Tuning an antibody against a bacterial TPM domain-containing protein

The target, a bacterial TPM domain-containing protein: MLGHWLRSRHLVVHRLTPATFLTPDEERRVLEAIREFEHRTSGEIRVHLETRVRGDVLEAARRTFERLGMTATAQRNGVLFFVATRSRRFAIVGDEGIDSRVPDGYWDEIVRVVSEAFRAGRHADGLVEGIRMAGEKLAELFPRREDDVNELPDGISRN

The starting antibody Fv: VH: EVQLVESGGGLVQPGGSLRLSCAASGFTYSYYAMHWVRQAPGKGLEWVASIITYSGSTSYADSVKGRFTISADTSKNTAYLQMNSLRAEDTAVYYCARHELATSGAFNWDSGLDYWGQGTLVTVSS VL: DIQMTQSPSSLSASVGDRVTITCRASQSIDYSLAWYQQKPGKAPKLLIYSADTLQSGVPSRFSGSRSGTDFTLTISSLQPEDFATYYCQQESAYPWIYTFGQGTKVEIK

Modelled complex:
Amino acid sequence: MLGHWLRSRHLVVHRLTPATFLTPDEERRVLEAIREFEHRTSGEIRVHLETRVRGDVLEAARRTFERLGMTATAQRNGVLFFVATRSRRFAIVGDEGIDSRVPDGYWDEIVRVVSEAFRAGRHADGLVEGIRMAGEKLAELFPRREDDVNELPDGISRN
Amino acid sequence: EVQLVESGGGLVQPGGSLRLSCAASGFTYSYYAMHWVRQAPGKGLEWVASIITYSGSTSYADSVKGRFTISADTSKNTAYLQMNSLRAEDTAVYYCARHELATSGAFNWDSGLDYWGQGTLVTVSS
Amino acid sequence: DIQMTQSPSSLSASVGDRVTITCRASQSIDYSLAWYQQKPGKAPKLLIYSADTLQSGVPSRFSGSRSGTDFTLTISSLQPEDFATYYCQQESAYPWIYTFGQGTKVEIK
Repeated sequence: MLGHWLRSRHLVVHRLTPATFLTPDEERRVLEAIREFEHRTSGEIRVHLETRVRGDVLEAARRTFERLGMTATAQRNGVLFFVATRSRRFAIVGDEGIDSRVPDGYWDEIVRVVSEAFRAGRHADGLVEGIRMAGEKLAELFPRREDDVNELPDGISRN
Repeated sequence: EVQLVESGGGLVQPGGSLRLSCAASGFTYSYYAMHWVRQAPGKGLEWVASIITYSGSTSYADSVKGRFTISADTSKNTAYLQMNSLRAEDTAVYYCARHELATSGAFNWDSGLDYWGQGTLVTVSS
Repeated sequence: DIQMTQSPSSLSASVGDRVTITCRASQSIDYSLAWYQQKPGKAPKLLIYSADTLQSGVPSRFSGSRSGTDFTLTISSLQPEDFATYYCQQESAYPWIYTFGQGTKVEIK
């Protein structure tokens, strides 16, 4: 691996777009985390990287959730990690099936963990930990059944 | 309606102490960091200290480290600045300001100081 | 520590002029920069955050832009209420230090 410290510093300016937010190594780490929970839960976890949001980031995330078809799960248990890269905003949207079953403040706790990592420039670390937290809850509430088949082409989308 | 009200300013001798308060209302306190920013007469703005209300994490400017302590009481939505070993150069108007870090289900890691109090004057003079 | 250098320190302008104020960061701060307006005896007011995002309620004659570590506040047509001192501020969450520029005073010519 080329000197990761120097490469990280050279990429700071370019890491503010959907294409540069995650290095190739970081993208693999995020996808591996998503795929781990595909085998453990019937819920769906996705990451969406948006260029810019001009209003409420949570509203933009909810619209993207619907546009991606994430309300189509039988148990209404999709979770979207939405990042507006140039806008430096982040939102988590859980569908009604999971949202109704988590404790008060559950999403706020994930948001705090992700925000600390993002503020430190650790983009993949933040997403992987957030995915782990959401995935453990999904595995607890919606365990994968023997006959479930879920072949996702890609857990990260960009616009 | 959002309000931030500073109090506790006054005249104090060098080496003395003061405690400033910033009473907040009209917003979800745990979504914010609170800051103290000061302005010496005829001078620019100088950040002094901040606290993340939900975690208690603090940060200080070098010029005040070891002398000033920021704290928050989340049950009263009030931030405090305990100022010890005061010096003439600490003379300033002290503003409190809020900084949005998170909302329910979201955060904005660049939001600026979107609300400021009116300030309270601290004068350190022998 | 990140240093924020504003220029000019002051300028004189007439109502209707286009005014440009610059702020340079000593190292990359990405888009983590805010602009504030302060009138004498008043608290600062947030104008722009994230380098180019206009705060709610701020007139559209104010705009911000970024080129690398150089940031610009522009007032497209100066109004009488715009005579004030303007500050930039880096708001990088790491290492949790917030630095203001020294200010730019905009005066009536």

Numbering runs sequentially along each chain. The target site is rich in arginine. It includes a strand from R88 to I92, with R86 just before it, a helical face carrying D108, V111, R112, V114, S115, E116, F118 and R119, and the loop residues R52 and R54. The heavy-chain CDR-H3 loop lies along the strand, making backbone hydrogen bonds through G105, F107 and W109.

All structures and outcomes here are computed, not measured, with each swap judged by how a structure predictor rates the interface. Every mutant is compared with the parent, the best design so far.

Light-chain D52->W, in CDR-L2, is expected to reduce affinity sharply. The aspartate forms a salt bridge with target R52, while the mutant cannot be placed on the target with confidence. Trading a small acid for a bulky neutral ring probably removes a useful charge pairing, and may crowd the spot too.

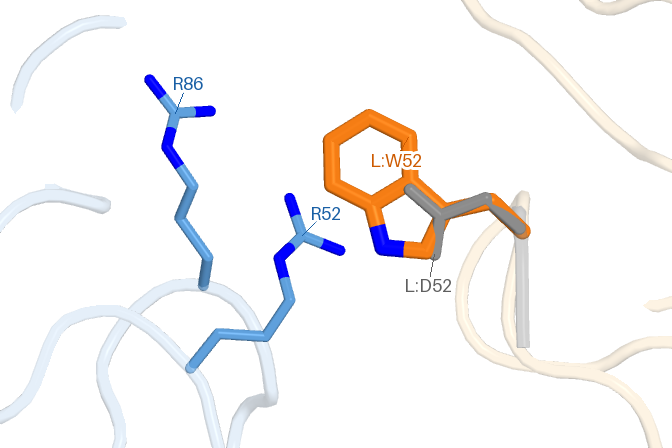
Light-chain D52->W laid onto the parent's pose near target R52 and R86, with the old side chain gray, the new one orange and target residues blue. In every panel, a dashed line is a polar contact in that particular model; the description keeps to bonds found in a majority of the models.

Heavy-chain Y31->H, in CDR-H1, also brings a large expected drop in affinity. The tyrosine only grazes target D108, yet with histidine the complex has no reliable pose. So light a contact does not explain so large a loss.

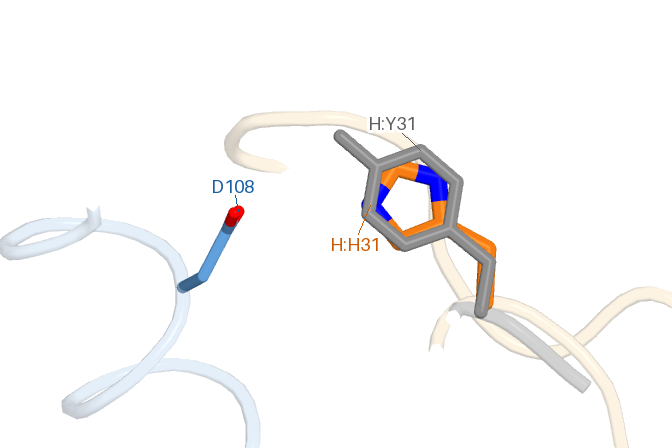
Heavy-chain Y31->H beside target D108.

With heavy-chain W109->E, in CDR-H3, affinity is expected to fall steeply. The tryptophan packs against target R88, F118 and R119, and its backbone pairs with that of R88. The glutamate mutant finds no dependable binding position. An acid might seem a natural partner for arginines, but this spot appears to need a broad ring to cover the phenylalanine and the arginines' greasy stems.

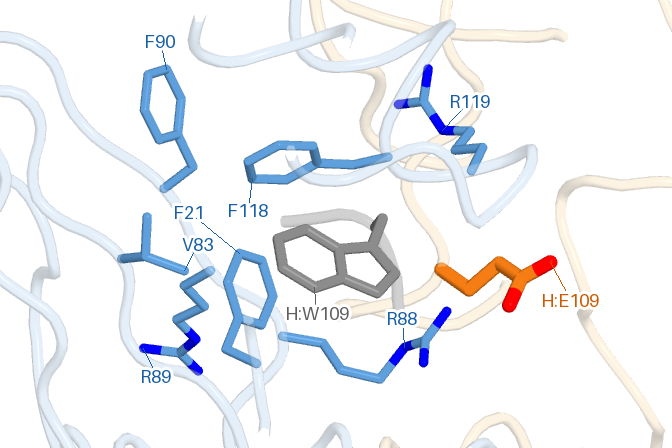
Heavy-chain W109->E laid onto the parent's pose, with target residues including R88, F118 and R119.

Light-chain W96->F, in CDR-L3, is expected to enhance affinity. The tryptophan rests on target R119, whereas the phenylalanine makes no consistent contact. Nearby, however, light-chain Y94 now packs on R119, and light-chain E91 gains a hydrogen bond to target R88 involving the backbone. The smaller ring may let the loop settle more comfortably. This mutant becomes the parent.

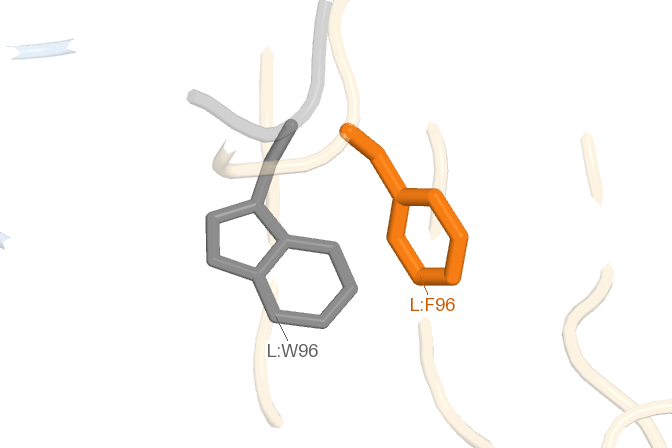
Light-chain W96->F, with the old binder laid onto the new pose and no target residue close enough to draw.

Heavy-chain S104->P is expected to enhance affinity as well. The serine's hydrogen bond to target D108 gives way to glancing contacts with target L58 and D108. Proline restricts the backbone, so it may hold CDR-H3 in a suitable shape just before the loop pairs with the target strand. The swap is carried forward.

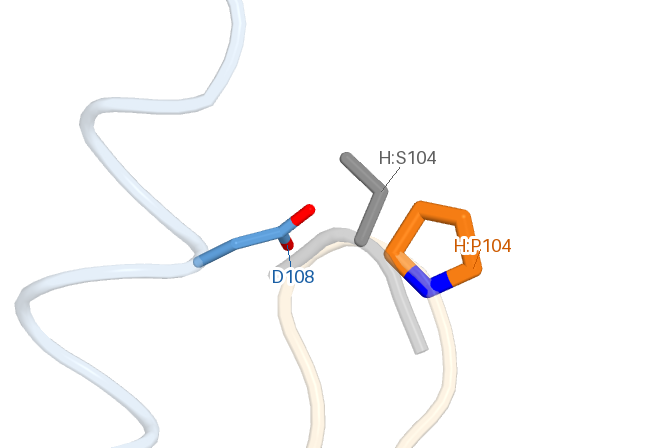
Heavy-chain S104->P next to target D108.

Changing heavy-chain N108->Y, in the same loop, is expected to reduce affinity. Both residues pack on target R89, and the tyrosine mutant adds a backbone hydrogen bond with target R119. The contacts leave the loss unexplained, though a large ring may be hard to accommodate here.

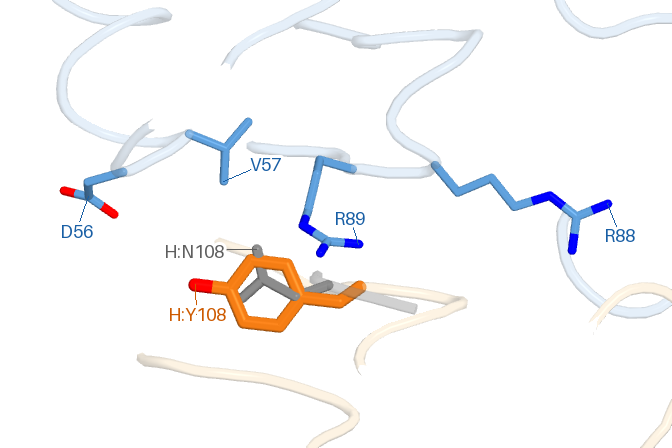
Heavy-chain N108->Y with target D56, V57, R88 and R89.

For heavy-chain F107->W, the expectation is reduced affinity. In the parent, the phenylalanine pairs its backbone with target F90 and packs on F90 and S115. Tryptophan keeps all of this and also reaches target V111 and R119. Touching more need not mean fitting better, and the bigger ring may be too large for the space between strand and helix.

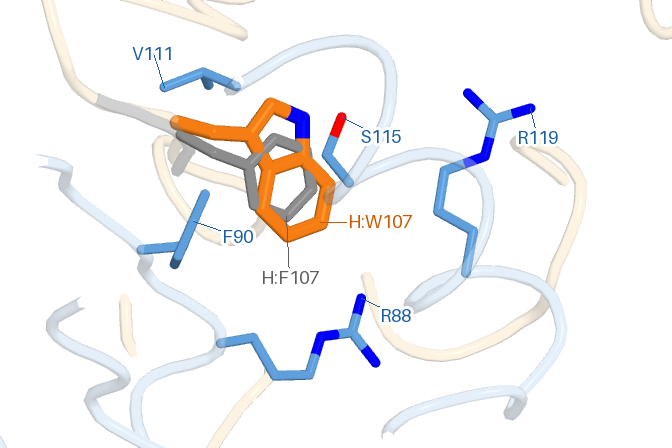
Heavy-chain F107->W among target R88, F90, V111, S115 and R119.

Heavy-chain E100->Q, near the start of CDR-H3, is expected to enhance affinity. Neither residue touches the target steadily, so the contacts offer no explanation. Glutamine keeps the shape and drops the charge, which might help the loop's own structure. The parent takes on this swap.

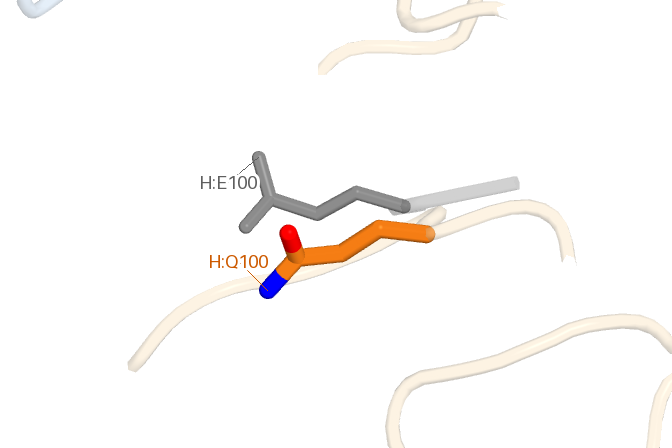
Heavy-chain E100->Q, with no target residue near enough to be drawn.

Heavy-chain N108->D is expected to reduce affinity. The aspartate still packs on target R89 and now forms a salt bridge with it, while light-chain S50 gains a backbone hydrogen bond with target R52. These additions do not account for a loss. Since tyrosine also falls short, the position seems to prefer a small, neutral side chain, perhaps because a charge is costly to strip of water there.

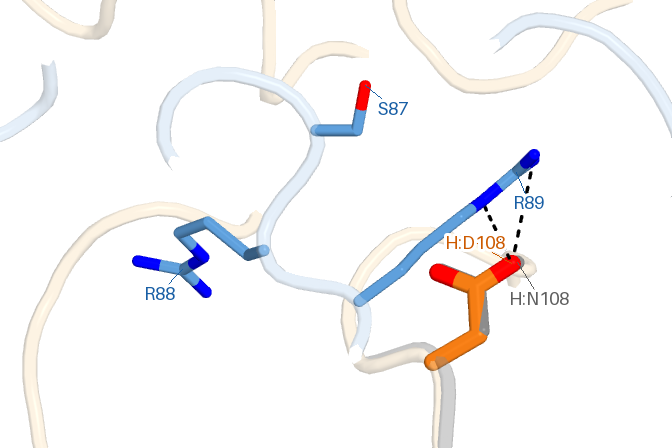
Heavy-chain N108->D with target S87, R88 and R89.

Heavy-chain D110->N, further along CDR-H3, is expected to leave affinity about the same. The salt bridge to target R88 is replaced by faint contact with S87 and R88. Heavy-chain F107 stops packing on target R89 and V114, and light-chain S50 picks up a backbone hydrogen bond with target R52. The charge looks dispensable when the size is preserved, but the parent keeps its aspartate.

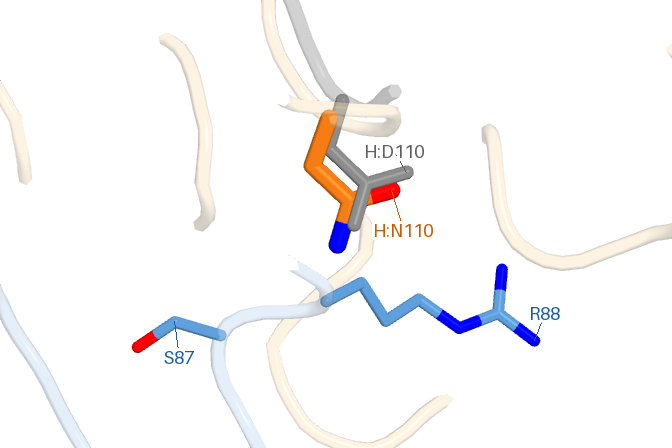
Heavy-chain D110->N beside target S87 and R88.

Light-chain Y94->W, in CDR-L3, makes no real difference to expected affinity. Tyrosine packs on target R119 and A120, and tryptophan only on R119. Light-chain D30 also loses its packing on target L16. A larger ring appears to buy nothing here, and the swap is not kept.

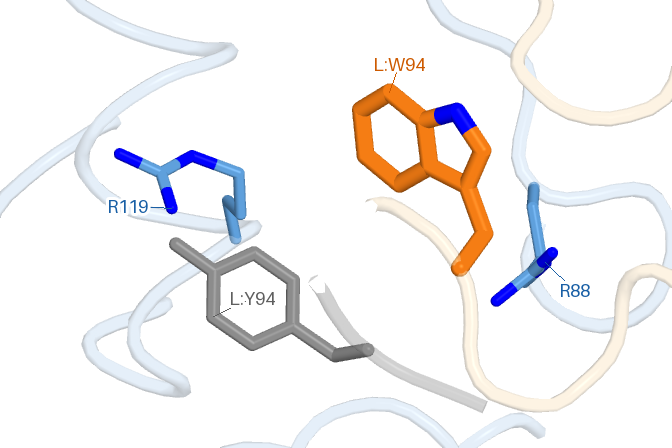
Light-chain Y94->W near target R88 and R119, with the old binder laid onto the new pose.

At the same position, light-chain Y94->S is expected to enhance affinity. Serine gives up the packing on target R119 and A120 and has no lasting contact of its own, while light-chain D30 comes to rest on target R86. With tyrosine and tryptophan about level, the inference is that either ring slightly obstructs a better seating of the light chain. The serine mutant is the new parent.

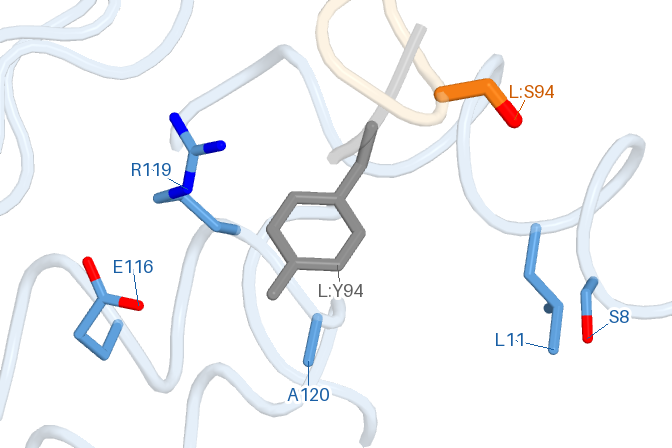
Light-chain Y94->S with target residues including E116, R119 and A120.

Heavy-chain D110->Q is expected to reduce affinity greatly. Glutamine packs on target S87 instead of making a salt bridge with R88. Elsewhere, heavy-chain W109 loses a hydrogen bond to target S115, and light-chain D30 loses a salt bridge with target R86. Light-chain R66 also ends up away from the like charge of R86. Neutral asparagine is tolerated in an earlier parent, so glutamine's extra length is a likelier cause than the missing charge.

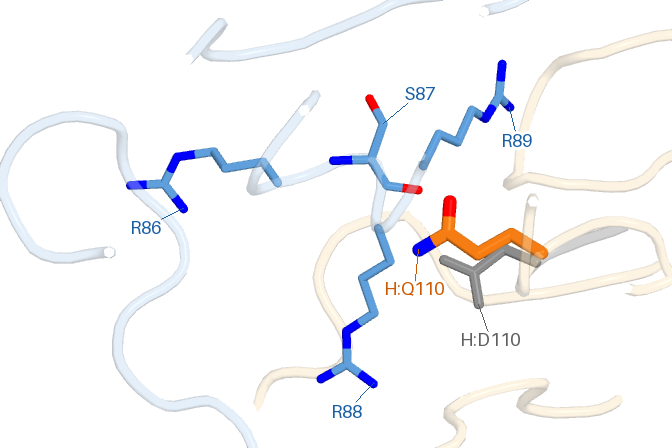
Heavy-chain D110->Q with target R86, S87, R88 and R89.

Heavy-chain I52->L, in CDR-H2, carries a large expected loss of affinity. Both residues pack on target R119, so the contacts do not show why. Isoleucine branches closer to the backbone than leucine, and that shape may matter for supporting the surrounding loops.

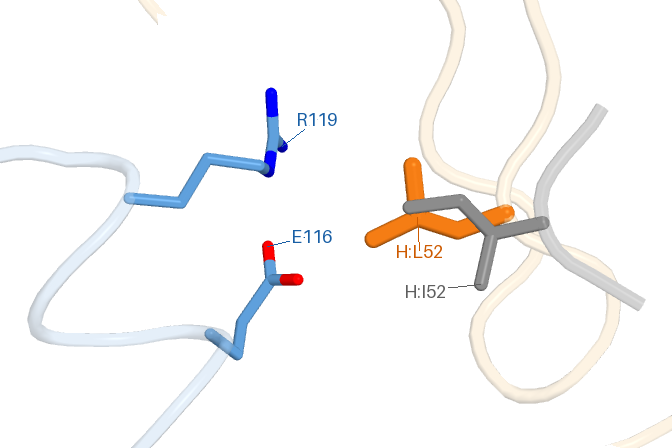
Heavy-chain I52->L near target E116 and R119.

Light-chain Y49->H, a framework swap, is expected to have little effect on affinity. The tyrosine just brushes target R89, and histidine makes no regular contact. That marginal touch seems to contribute little, and the parent stays as it is.

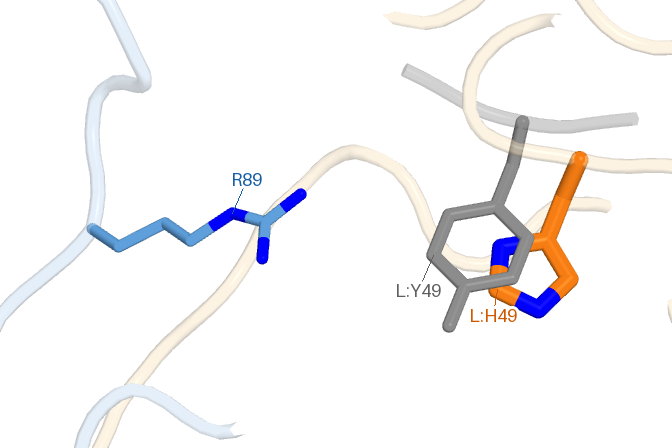
Light-chain Y49->H beside target R89.

Light-chain T53->W, in CDR-L2, is expected to reduce affinity. Threonine sits at the fringe of target R54, whereas tryptophan packs on target V53, R54 and R89. Meanwhile light-chain D30 loses its packing on target R86, which suggests that the added bulk shifts the light chain out of a better position.

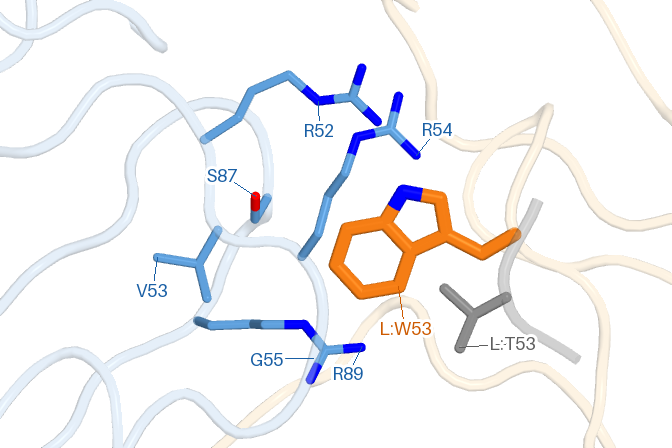
Light-chain T53->W with target residues including R52, V53, R54 and R89.

The best design overall carries heavy-chain E100->Q and S104->P together with light-chain Y94->S and W96->F. Its sequence is: VH: EVQLVESGGGLVQPGGSLRLSCAASGFTYSYYAMHWVRQAPGKGLEWVASIITYSGSTSYADSVKGRFTISADTSKNTAYLQMNSLRAEDTAVYYCARHQLATPGAFNWDSGLDYWGQGTLVTVSS VL: DIQMTQSPSSLSASVGDRVTITCRASQSIDYSLAWYQQKPGKAPKLLIYSADTLQSGVPSRFSGSRSGTDFTLTISSLQPEDFATYYCQQESASPFIYTFGQGTKVEIK

It is expected to have much higher affinity than the starting antibody, and its interface is modelled with confidence. In this complex, light-chain F96 does pack on target R119, and heavy-chain Y31 hydrogen-bonds to target D108.

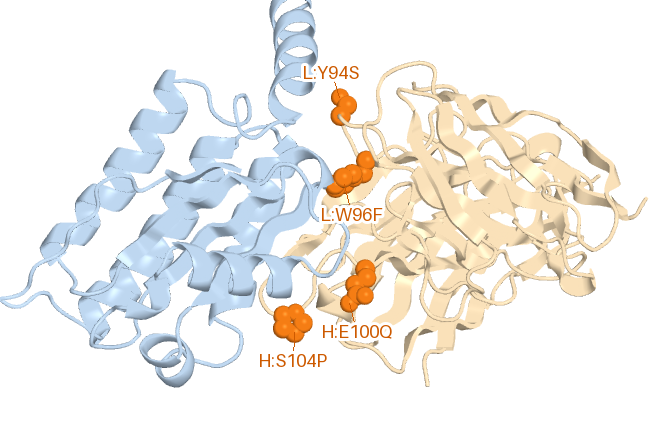
The final complex, with the target pale blue, the binder pale orange and the side chains that differ from the start as orange spheres.

For this target, the predictions favor a CDR-H3 that pairs its backbone with the strand at R88, F90 and I92. Heavy-chain 107 suits a phenylalanine against target F90, V111, V114, S115 and F118, and heavy-chain 109 a tryptophan against target R88, F118 and R119. Around them, the preferred heavy-chain residues are a neutral glutamine at 100, proline at 104, asparagine at 108 and a short aspartate or asparagine at 110. Heavy-chain Y31 and I52 are best left alone, as even modest swaps are predicted to be costly.

On the light chain, the predictions favor keeping D52, which pairs with target R52 and R54, and making CDR-L3 less bulky, with serine at 94 and phenylalanine at 96. They argue against extra bulk at heavy-chain 107, 108 and 110 or light-chain 52 and 53. They also argue against adding acids simply because arginines are close, as at heavy-chain 108 and 109. Here, a good fit appears to count for more than additional contacts.